Substitutions in a nanobody against an ArsR family regulator

The target is an ArsR family transcriptional regulator from Bacillales: MSTTELMLKTTLEGRVLRTLQAYFRSPNDVLVRESLWANGLSEEQVDVTMNLLQQNLTVSEIMEQLREKGFFA

The starting nanobody, numbered sequentially like the target, is: QVQLVESGGGVVQPGRSLRLSCAASGFDLSNGFNGWYRQAPGKQRELVARINIESSSTNYADSVKGRFTISRDNSKNTMYLQMNSLKPEDTAVYYCAAFELEDPFFVPLHWGQGTQVTVSS

A model of the two together, with the target as the first chain:
């Protein structure tokens, strides 16, 4: 497993990205909210993320907004 | 070889404190989120406290909020439950549990054997 691949699996940013990708394949608000929290977001950060999911944004656009808010610092 | 071992239970008077420990071997607690559960006689097992994979957020049952604190020390592969202001209603067998990442979701993977906490005068 490459260093880049390992970092994607073990970093907060990577885990959040994969949770959001799963949402877009099969939306389930309850499951995704729980996964976002378990993968490292605070309850407040989960609320922000779920609000962004209600907007007409791509996964990449959501991730960029989360980065700008400092979620992955 | 995978194990979770609880310790720190006992018999105490109301208003006193106990600290439970849950030591993991054969896997790393930091690979997932973890929690404490309890089961009183004649009742179903219930969540008491949990901590996410980053240790950045915790959740508590309403009945223990403000009195109990979950924490995790990844260097010792151990999590803790600090139980203050104990009440008779807290009497139960306490279990630790580990939920490991099966990206991007988590599965319940390991449970401890339980440690008895008894709060009585």
């Amino acid at each position: 497993m490459s260093t880049t691949e390992l970092m994607l699996k073990t970093t907060l940013e990577g885990r959040v990205l994969r949770t959001l990708q799963a949402y877009f394949r099969s939306p389930n608000d309850v499951l995704v909210r729980e996964s976002l929290w378990a993968n490292g977001l605070s309850e407040e950060q989960v609320d922000v993320t779920m609000n962004l999911l209600q907007q007409n944004l791509t996964v990449s656009e959501i991730m960029e907004q989360l980065r700008e808010k400092g979620f992955f610092a | 070889q995978v194990q979770l071992v609880e310790s720190g239970g006992g018999v105490v008077q109301p208003g006193r404190s106990l600290r439970l420990s849950c030591a993991a071997s054969g896997f790393d607690l930091s690979n997932g989120f973890n929690g404490w559960y309890r089961q009183a006689p004649g009742k179903q097992r219930e969540l008491v406290a949990r901590i996410n994979i980053e240790s950045s957020s915790t959740n508590y049952a309403d009945s223990v909020k403000g009195r109990f604190t979950i924490s995790r020390d990844n260097s010792k592969n151990t999590m803790y439950l600090q139980m203050n202001s104990l009440k008779p209603e807290d009497t139960a067998v306490y279990y630790c549990a580990a939920f490991e990442l099966e990206d991007p979701f988590f599965v319940p993977l390991h449970w401890g054997q339980g440690t008895q906490v008894t709060v009585s005068s």

Every structure and binding outcome here comes from prediction, and none is measured.

Does S57R+F106Y make the nanobody bind the target better? No, it is predicted to bind worse. In CDR2, S57 hydrogen-bonds to target W37, while the longer arginine reaches the backbone of target W37 and L41. In CDR3, Y106 trades target N39 for S35. The pose shifts and binder N52 loses its hydrogen bond to target W37, which may outweigh the new contacts. The starting design stays.

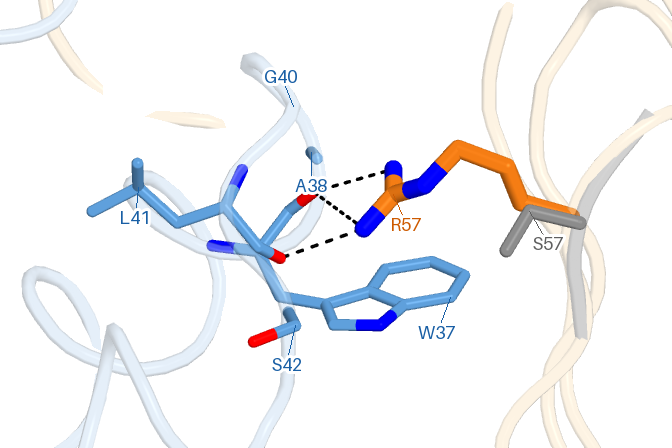
S57R near target W37, G40 and L41, with the old side chain gray, the new one orange and target residues blue. Each close-up shows one of several predicted models, with close polar atoms joined by dashes; the description keeps to bonds found in a majority of the models.

Would you keep D103P+F105G+F106Y or drop it? Keep it; predicted binding improves. Proline still rests against target R18 but gives up the salt bridge, and glycine sheds the ring that lay against target A22, L31 and S35. The hydroxyl of Y106 allows a hydrogen bond to target E34. Proline and glycine may favor a better CDR3 turn, though no substitution can be credited alone. This becomes the best design so far, on which the next candidate builds.

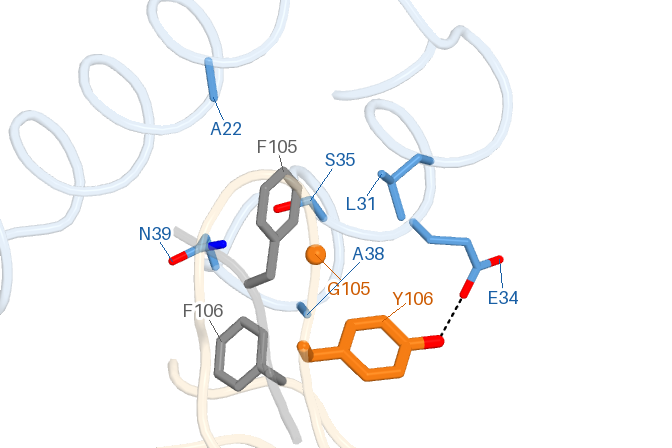
F105G+F106Y near target A22, L31, E34 and S35.

Up, down or flat: how does F33Y+I53T+P103A affect binding? Sharply down in the prediction, with no reliable placement on the target. Binder F33 had covered target W37 and A38, and binder I53 had lain against target R15 and N39. Adding hydroxyls to these nonpolar contacts may be costly, as may loosening the loop at 103.

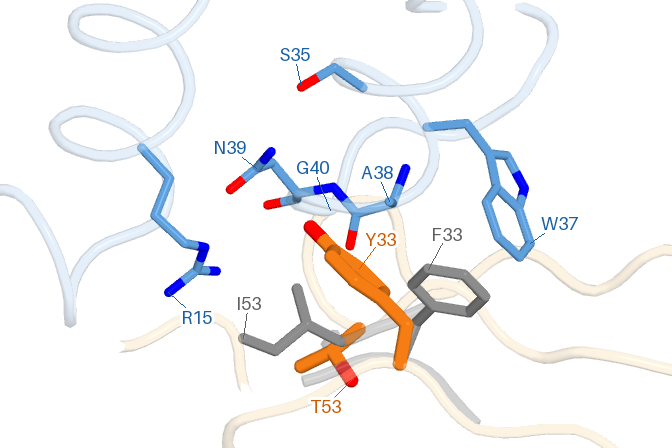
F33Y+I53T overlaid on the earlier pose, near target R15, W37 and A38.

What is the binding outcome of F33R+I51L+S56N? A large predicted reduction, and the docking becomes uncertain. Arginine puts a charge where a phenyl ring met target W37, and asparagine enlarges the serine that bonded to the backbone of target G40. Either could be responsible, while binder I51 had only grazed the target.

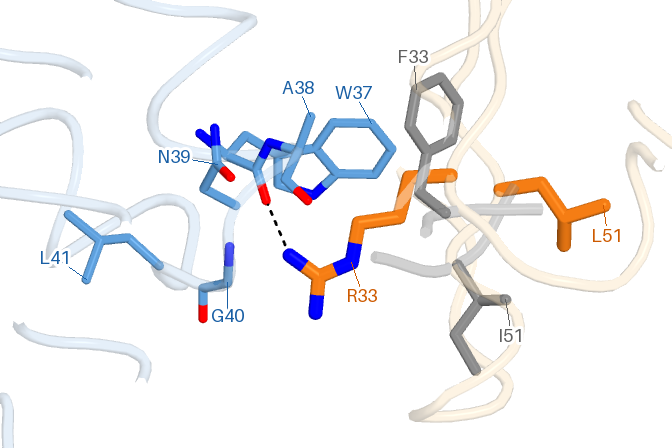
F33R+I51L near target W37 and A38.

Does N52V+I53Q improve binding? No, it is predicted to be far worse, with no dependable pose. Binder N52 had hydrogen-bonded to the backbone of target W37 and L41, which a valine side chain cannot do. Glutamine also makes the neighboring isoleucine contact polar.

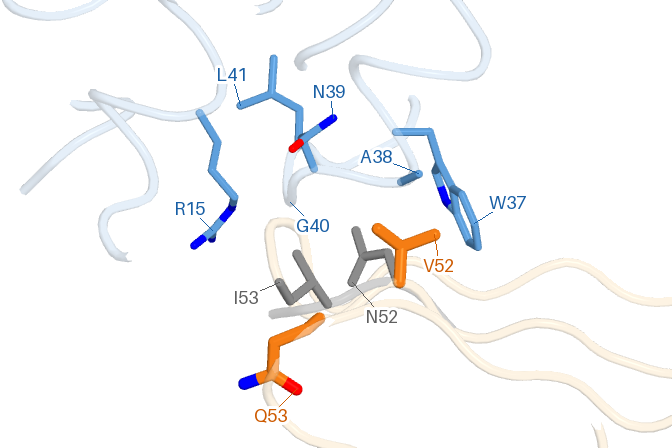
N52V+I53Q overlaid on the earlier pose, near target R15, W37 and L41.

Should T58V+L101T+P103S be kept or dropped? Drop it; modelled binding suffers badly. V58 remains peripheral, and T101 gains hydrogen bonds to target N39. However, S103 lets go of target R18, and binder Y106 loses target E34. The new bonds apparently cannot make up for a loosened CDR3.

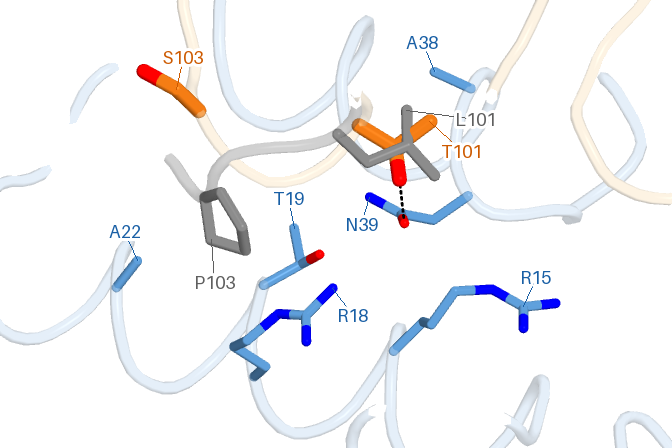
L101T+P103S near target R18, A38 and N39.

Does S56A+N59S send binding up, down or nowhere? Far down, by prediction, and no convincing complex forms. Alanine lacks the hydroxyl that bonded to target G40, and serine may be too short to reach target E43 as N59 did. Small polar contacts in CDR2 thus appear to matter.

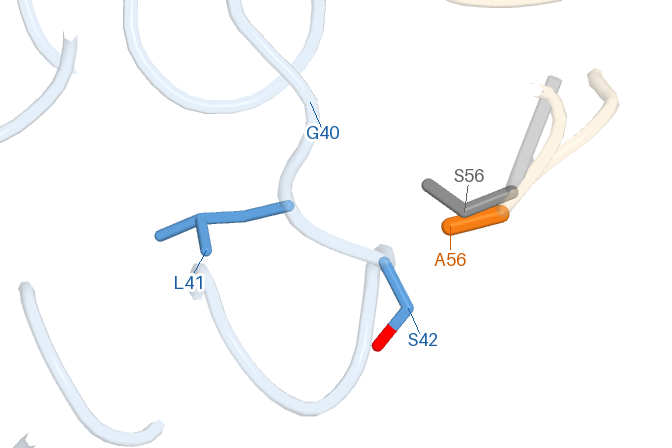
S56A near target G40, L41 and S42.

What does F33V+P104D do to binding? It brings a steep predicted drop and leaves the pose unresolved. Valine offers target W37 and A38 less surface than phenylalanine, while aspartate puts a charge where proline touched the nonpolar target L31.

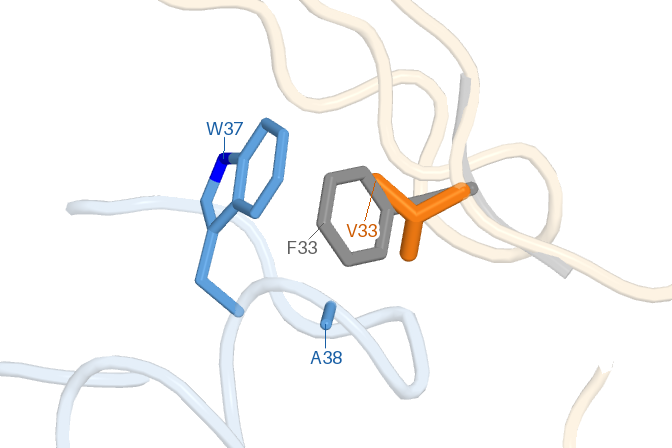
F33V overlaid on the earlier pose, near target W37 and A38.

Is binding any better with S57R+P104D? No, it is computed to be much worse, with no trustworthy placement. A bulky arginine replaces the serine against target W37, and the proline against target L31 is lost again. Both have appeared in weaker candidates, but never alone, so the blame cannot be divided.

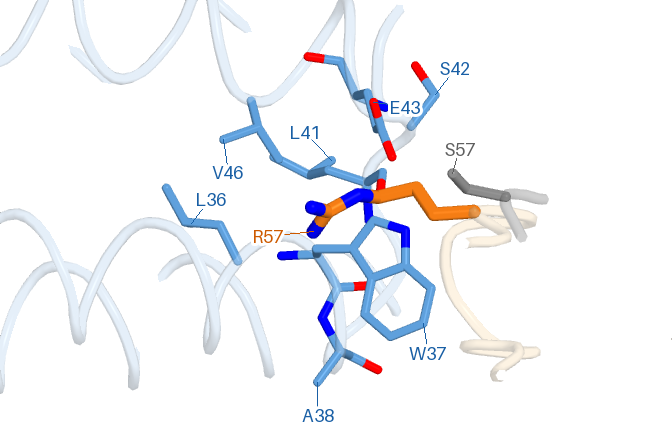
S57R overlaid on the earlier pose, near target W37, S42 and E43.

Would you keep or drop E54Y+S56D+L101D? Drop it; predicted binding falls heavily and the docking is unsettled. Binder E54 had formed a salt bridge with target R15, which tyrosine cannot replace. Aspartate cannot donate the hydrogen bond S56 made to target G40, and at 101 it probably suits target A38 less than leucine does.

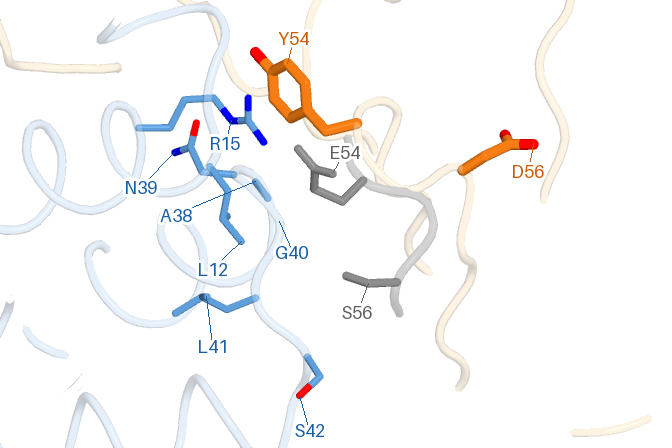
E54Y+S56D near target L12, R15 and G40.

Up, down or flat for I53L+E54V? Well down in the model, without a credible pose. Valine removes the charge that paired with target R15. Leucine stays nonpolar but branches differently, which might disturb the fit where the I53 backbone bonded to that of target A38.

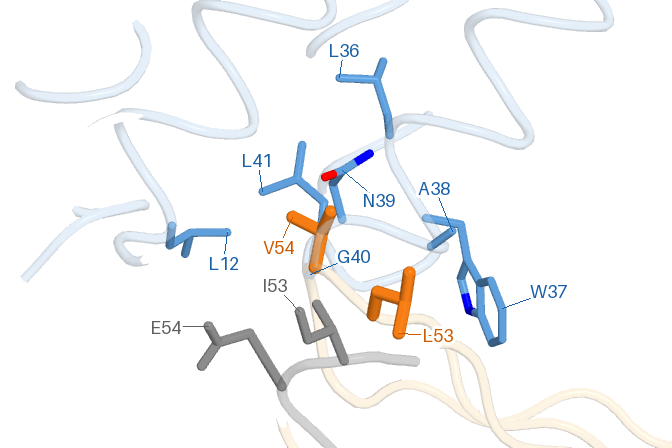
I53L+E54V overlaid on the earlier pose, near target L12, A38 and G40.

How does binding fare with I51L+P103Y? It shows a large predicted loss, and the nanobody cannot be placed reliably. Tyrosine replaces a compact, rigid proline against target R18 and may reshape the loop. Binder I51 hardly meets the target, so contacts say little about its part.

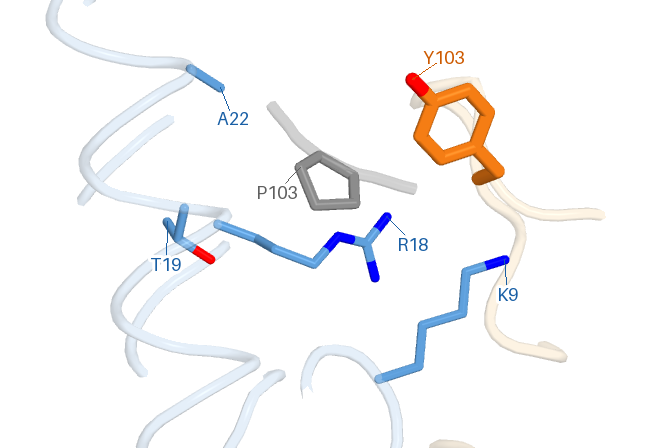
P103Y overlaid on the earlier pose, near target R18, T19 and A22.

Does F33V+E54G strengthen binding? No, the prediction is far weaker and gives no clear pose. The ring against target W37 and the salt bridge to target R15 disappear together, and glycine may also make CDR2 floppier.

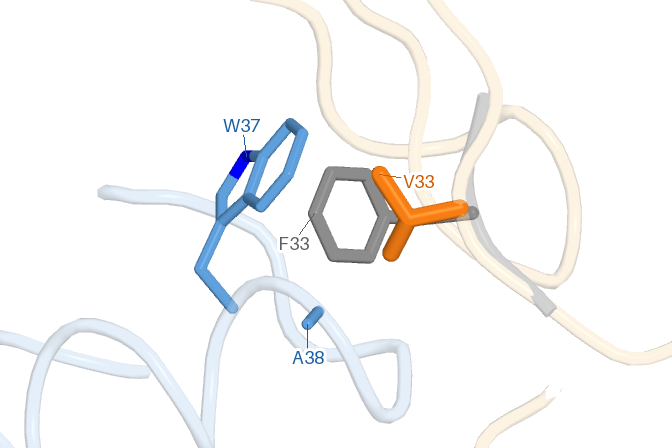
F33V superimposed on the earlier pose beside target W37 and A38.

Is R50N+I53W one to keep or to drop? Drop it; expected binding is much poorer, with the placement in doubt. Binder R50 had paired with target E34 and leaned on target W37, and asparagine has neither its charge nor its reach. Tryptophan may also crowd target R15 and N39.

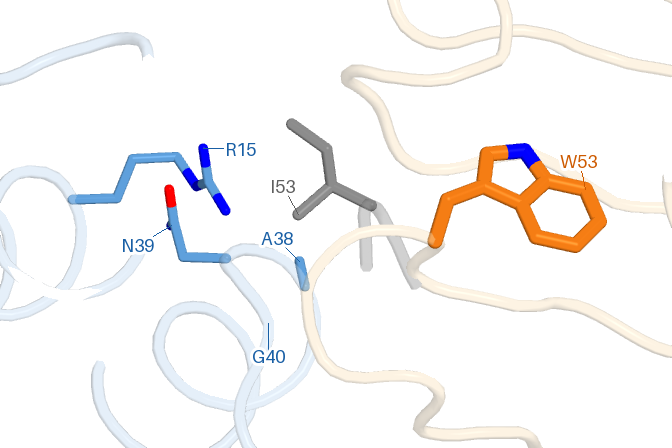
I53W overlaid on the earlier pose, near target R15 and N39.

With R50A+T58Y+P104W, is binding up, down or flat? Steeply down, as modelled, and no stable arrangement emerges. Alanine again removes the salt bridge to target E34. Large rings replace a peripheral threonine and the proline against target L31, but their effects cannot be separated from that loss.

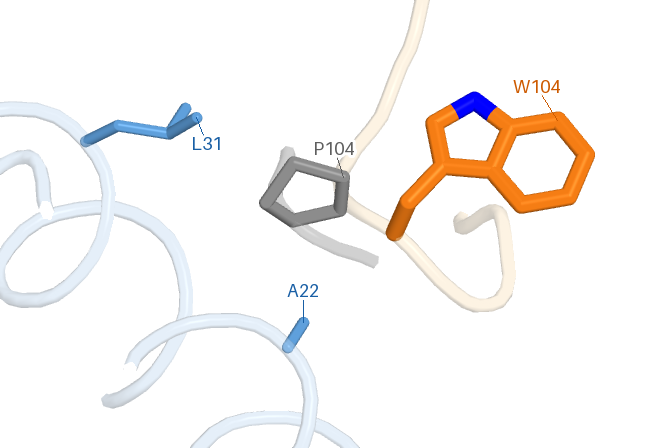
P104W near target A22 and L31.

What is the outcome of I51L+P103L+G105Y? A major reduction in predicted binding, with an uncertain pose. Leucine replaces the proline at target R18, and tyrosine replaces a glycine that only brushed target L31 and S35. The starting design accommodates a ring at 105, so altered loop shape seems a likelier cause than bulk alone.

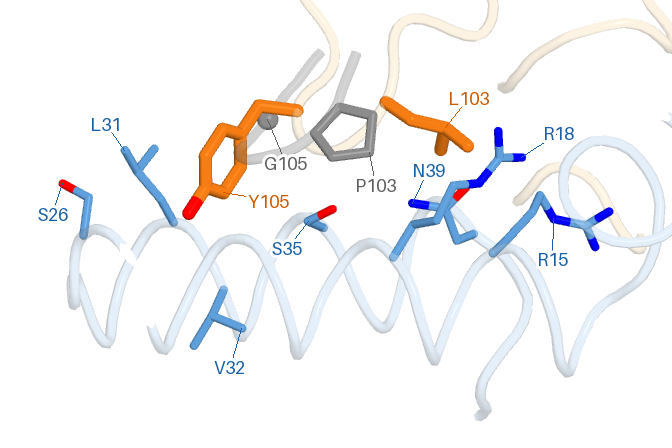
P103L+G105Y near target R18, L31 and S35.

Does V107G+L109Y make the nanobody bind better? Yes, predicted binding goes up. Neither CDR3 position touches the target consistently, before or after, so direct contacts do not explain the gain. The loop seems to resettle: binder P103 gains target R15, binder P104 moves from target L31 to R18, and binder Y106 releases target E34. This becomes the best design so far, with both substitutions carried forward.

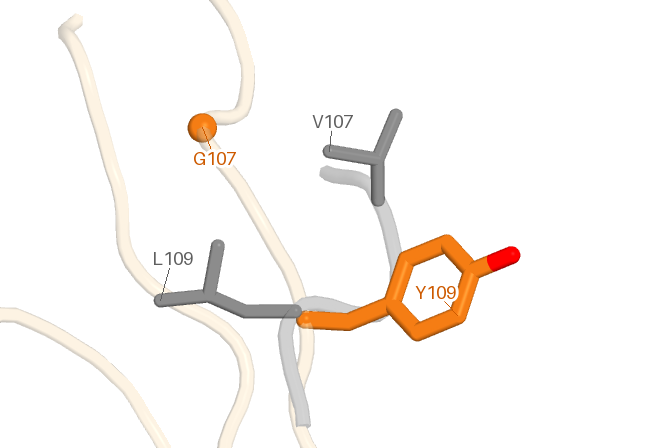
V107G+L109Y, with the old binder overlaid on the new pose and no target residue near enough to draw.

Would you keep F33V+S57R+P104D or drop it? Drop it; computed binding suffers greatly. V33 still meets target W37 and A38, but D104 only skims target R18 and R25 despite their opposite charge, where proline had nestled against target R18 and A22. As in the first candidate, R57 bonds to the backbone of target W37 and L41, the pose shifts, and binder N52 loses contacts. This suggests that arginine competes with N52.

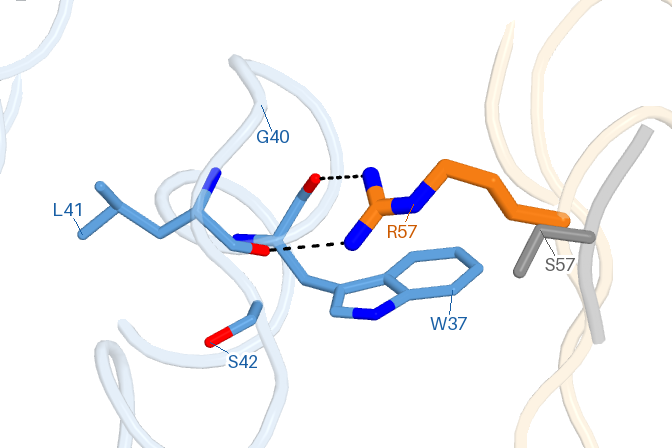
S57R near target W37, G40 and L41, with the old binder overlaid on the new pose.

The best design overall carries D103P+F105G+F106Y+V107G+L109Y. It is predicted to bind far better than the start, with moderate confidence in its interface.

Its sequence is: QVQLVESGGGVVQPGRSLRLSCAASGFDLSNGFNGWYRQAPGKQRELVARINIESSSTNYADSVKGRFTISRDNSKNTMYLQMNSLKPEDTAVYYCAAFELEPPGYGPYHWGQGTQVTVSS

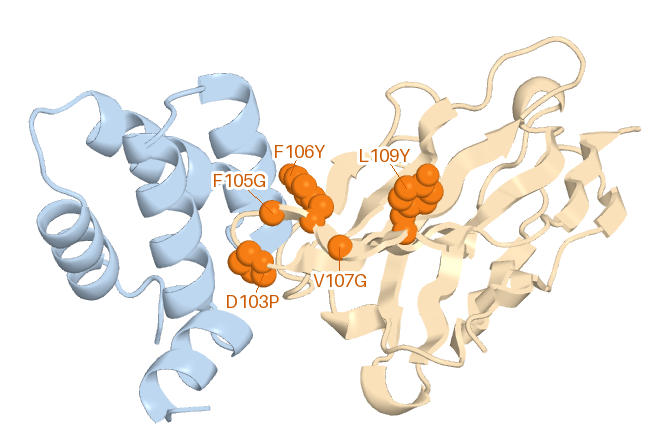
The final complex, with the target pale blue, the binder pale orange and side chains that differ from the start as orange spheres.

The predictions favor a binder that grips target W37 through L41 with CDR2 and a plain aromatic ring at binder F33. They favor a positive R50 for target E34, a negative E54 for target R15, and a nonpolar I53 beside target N39. Small hydrogen-bonding side chains complete the grip: N52 and S56 for the target's backbone, S57 for target W37 and N59 for target E43.

In CDR3, they favor a nonpolar L101 against target A38 and prolines at 103 and 104 against target R18, with nearby glycines that may help the loop settle. The bond from binder Y106 to target E34 appears dispensable. They disfavor arginine at 57, losing either CDR2 salt bridge, and replacing F33 or the prolines. Because every candidate combines substitutions, each preference is an inference from the overall pattern.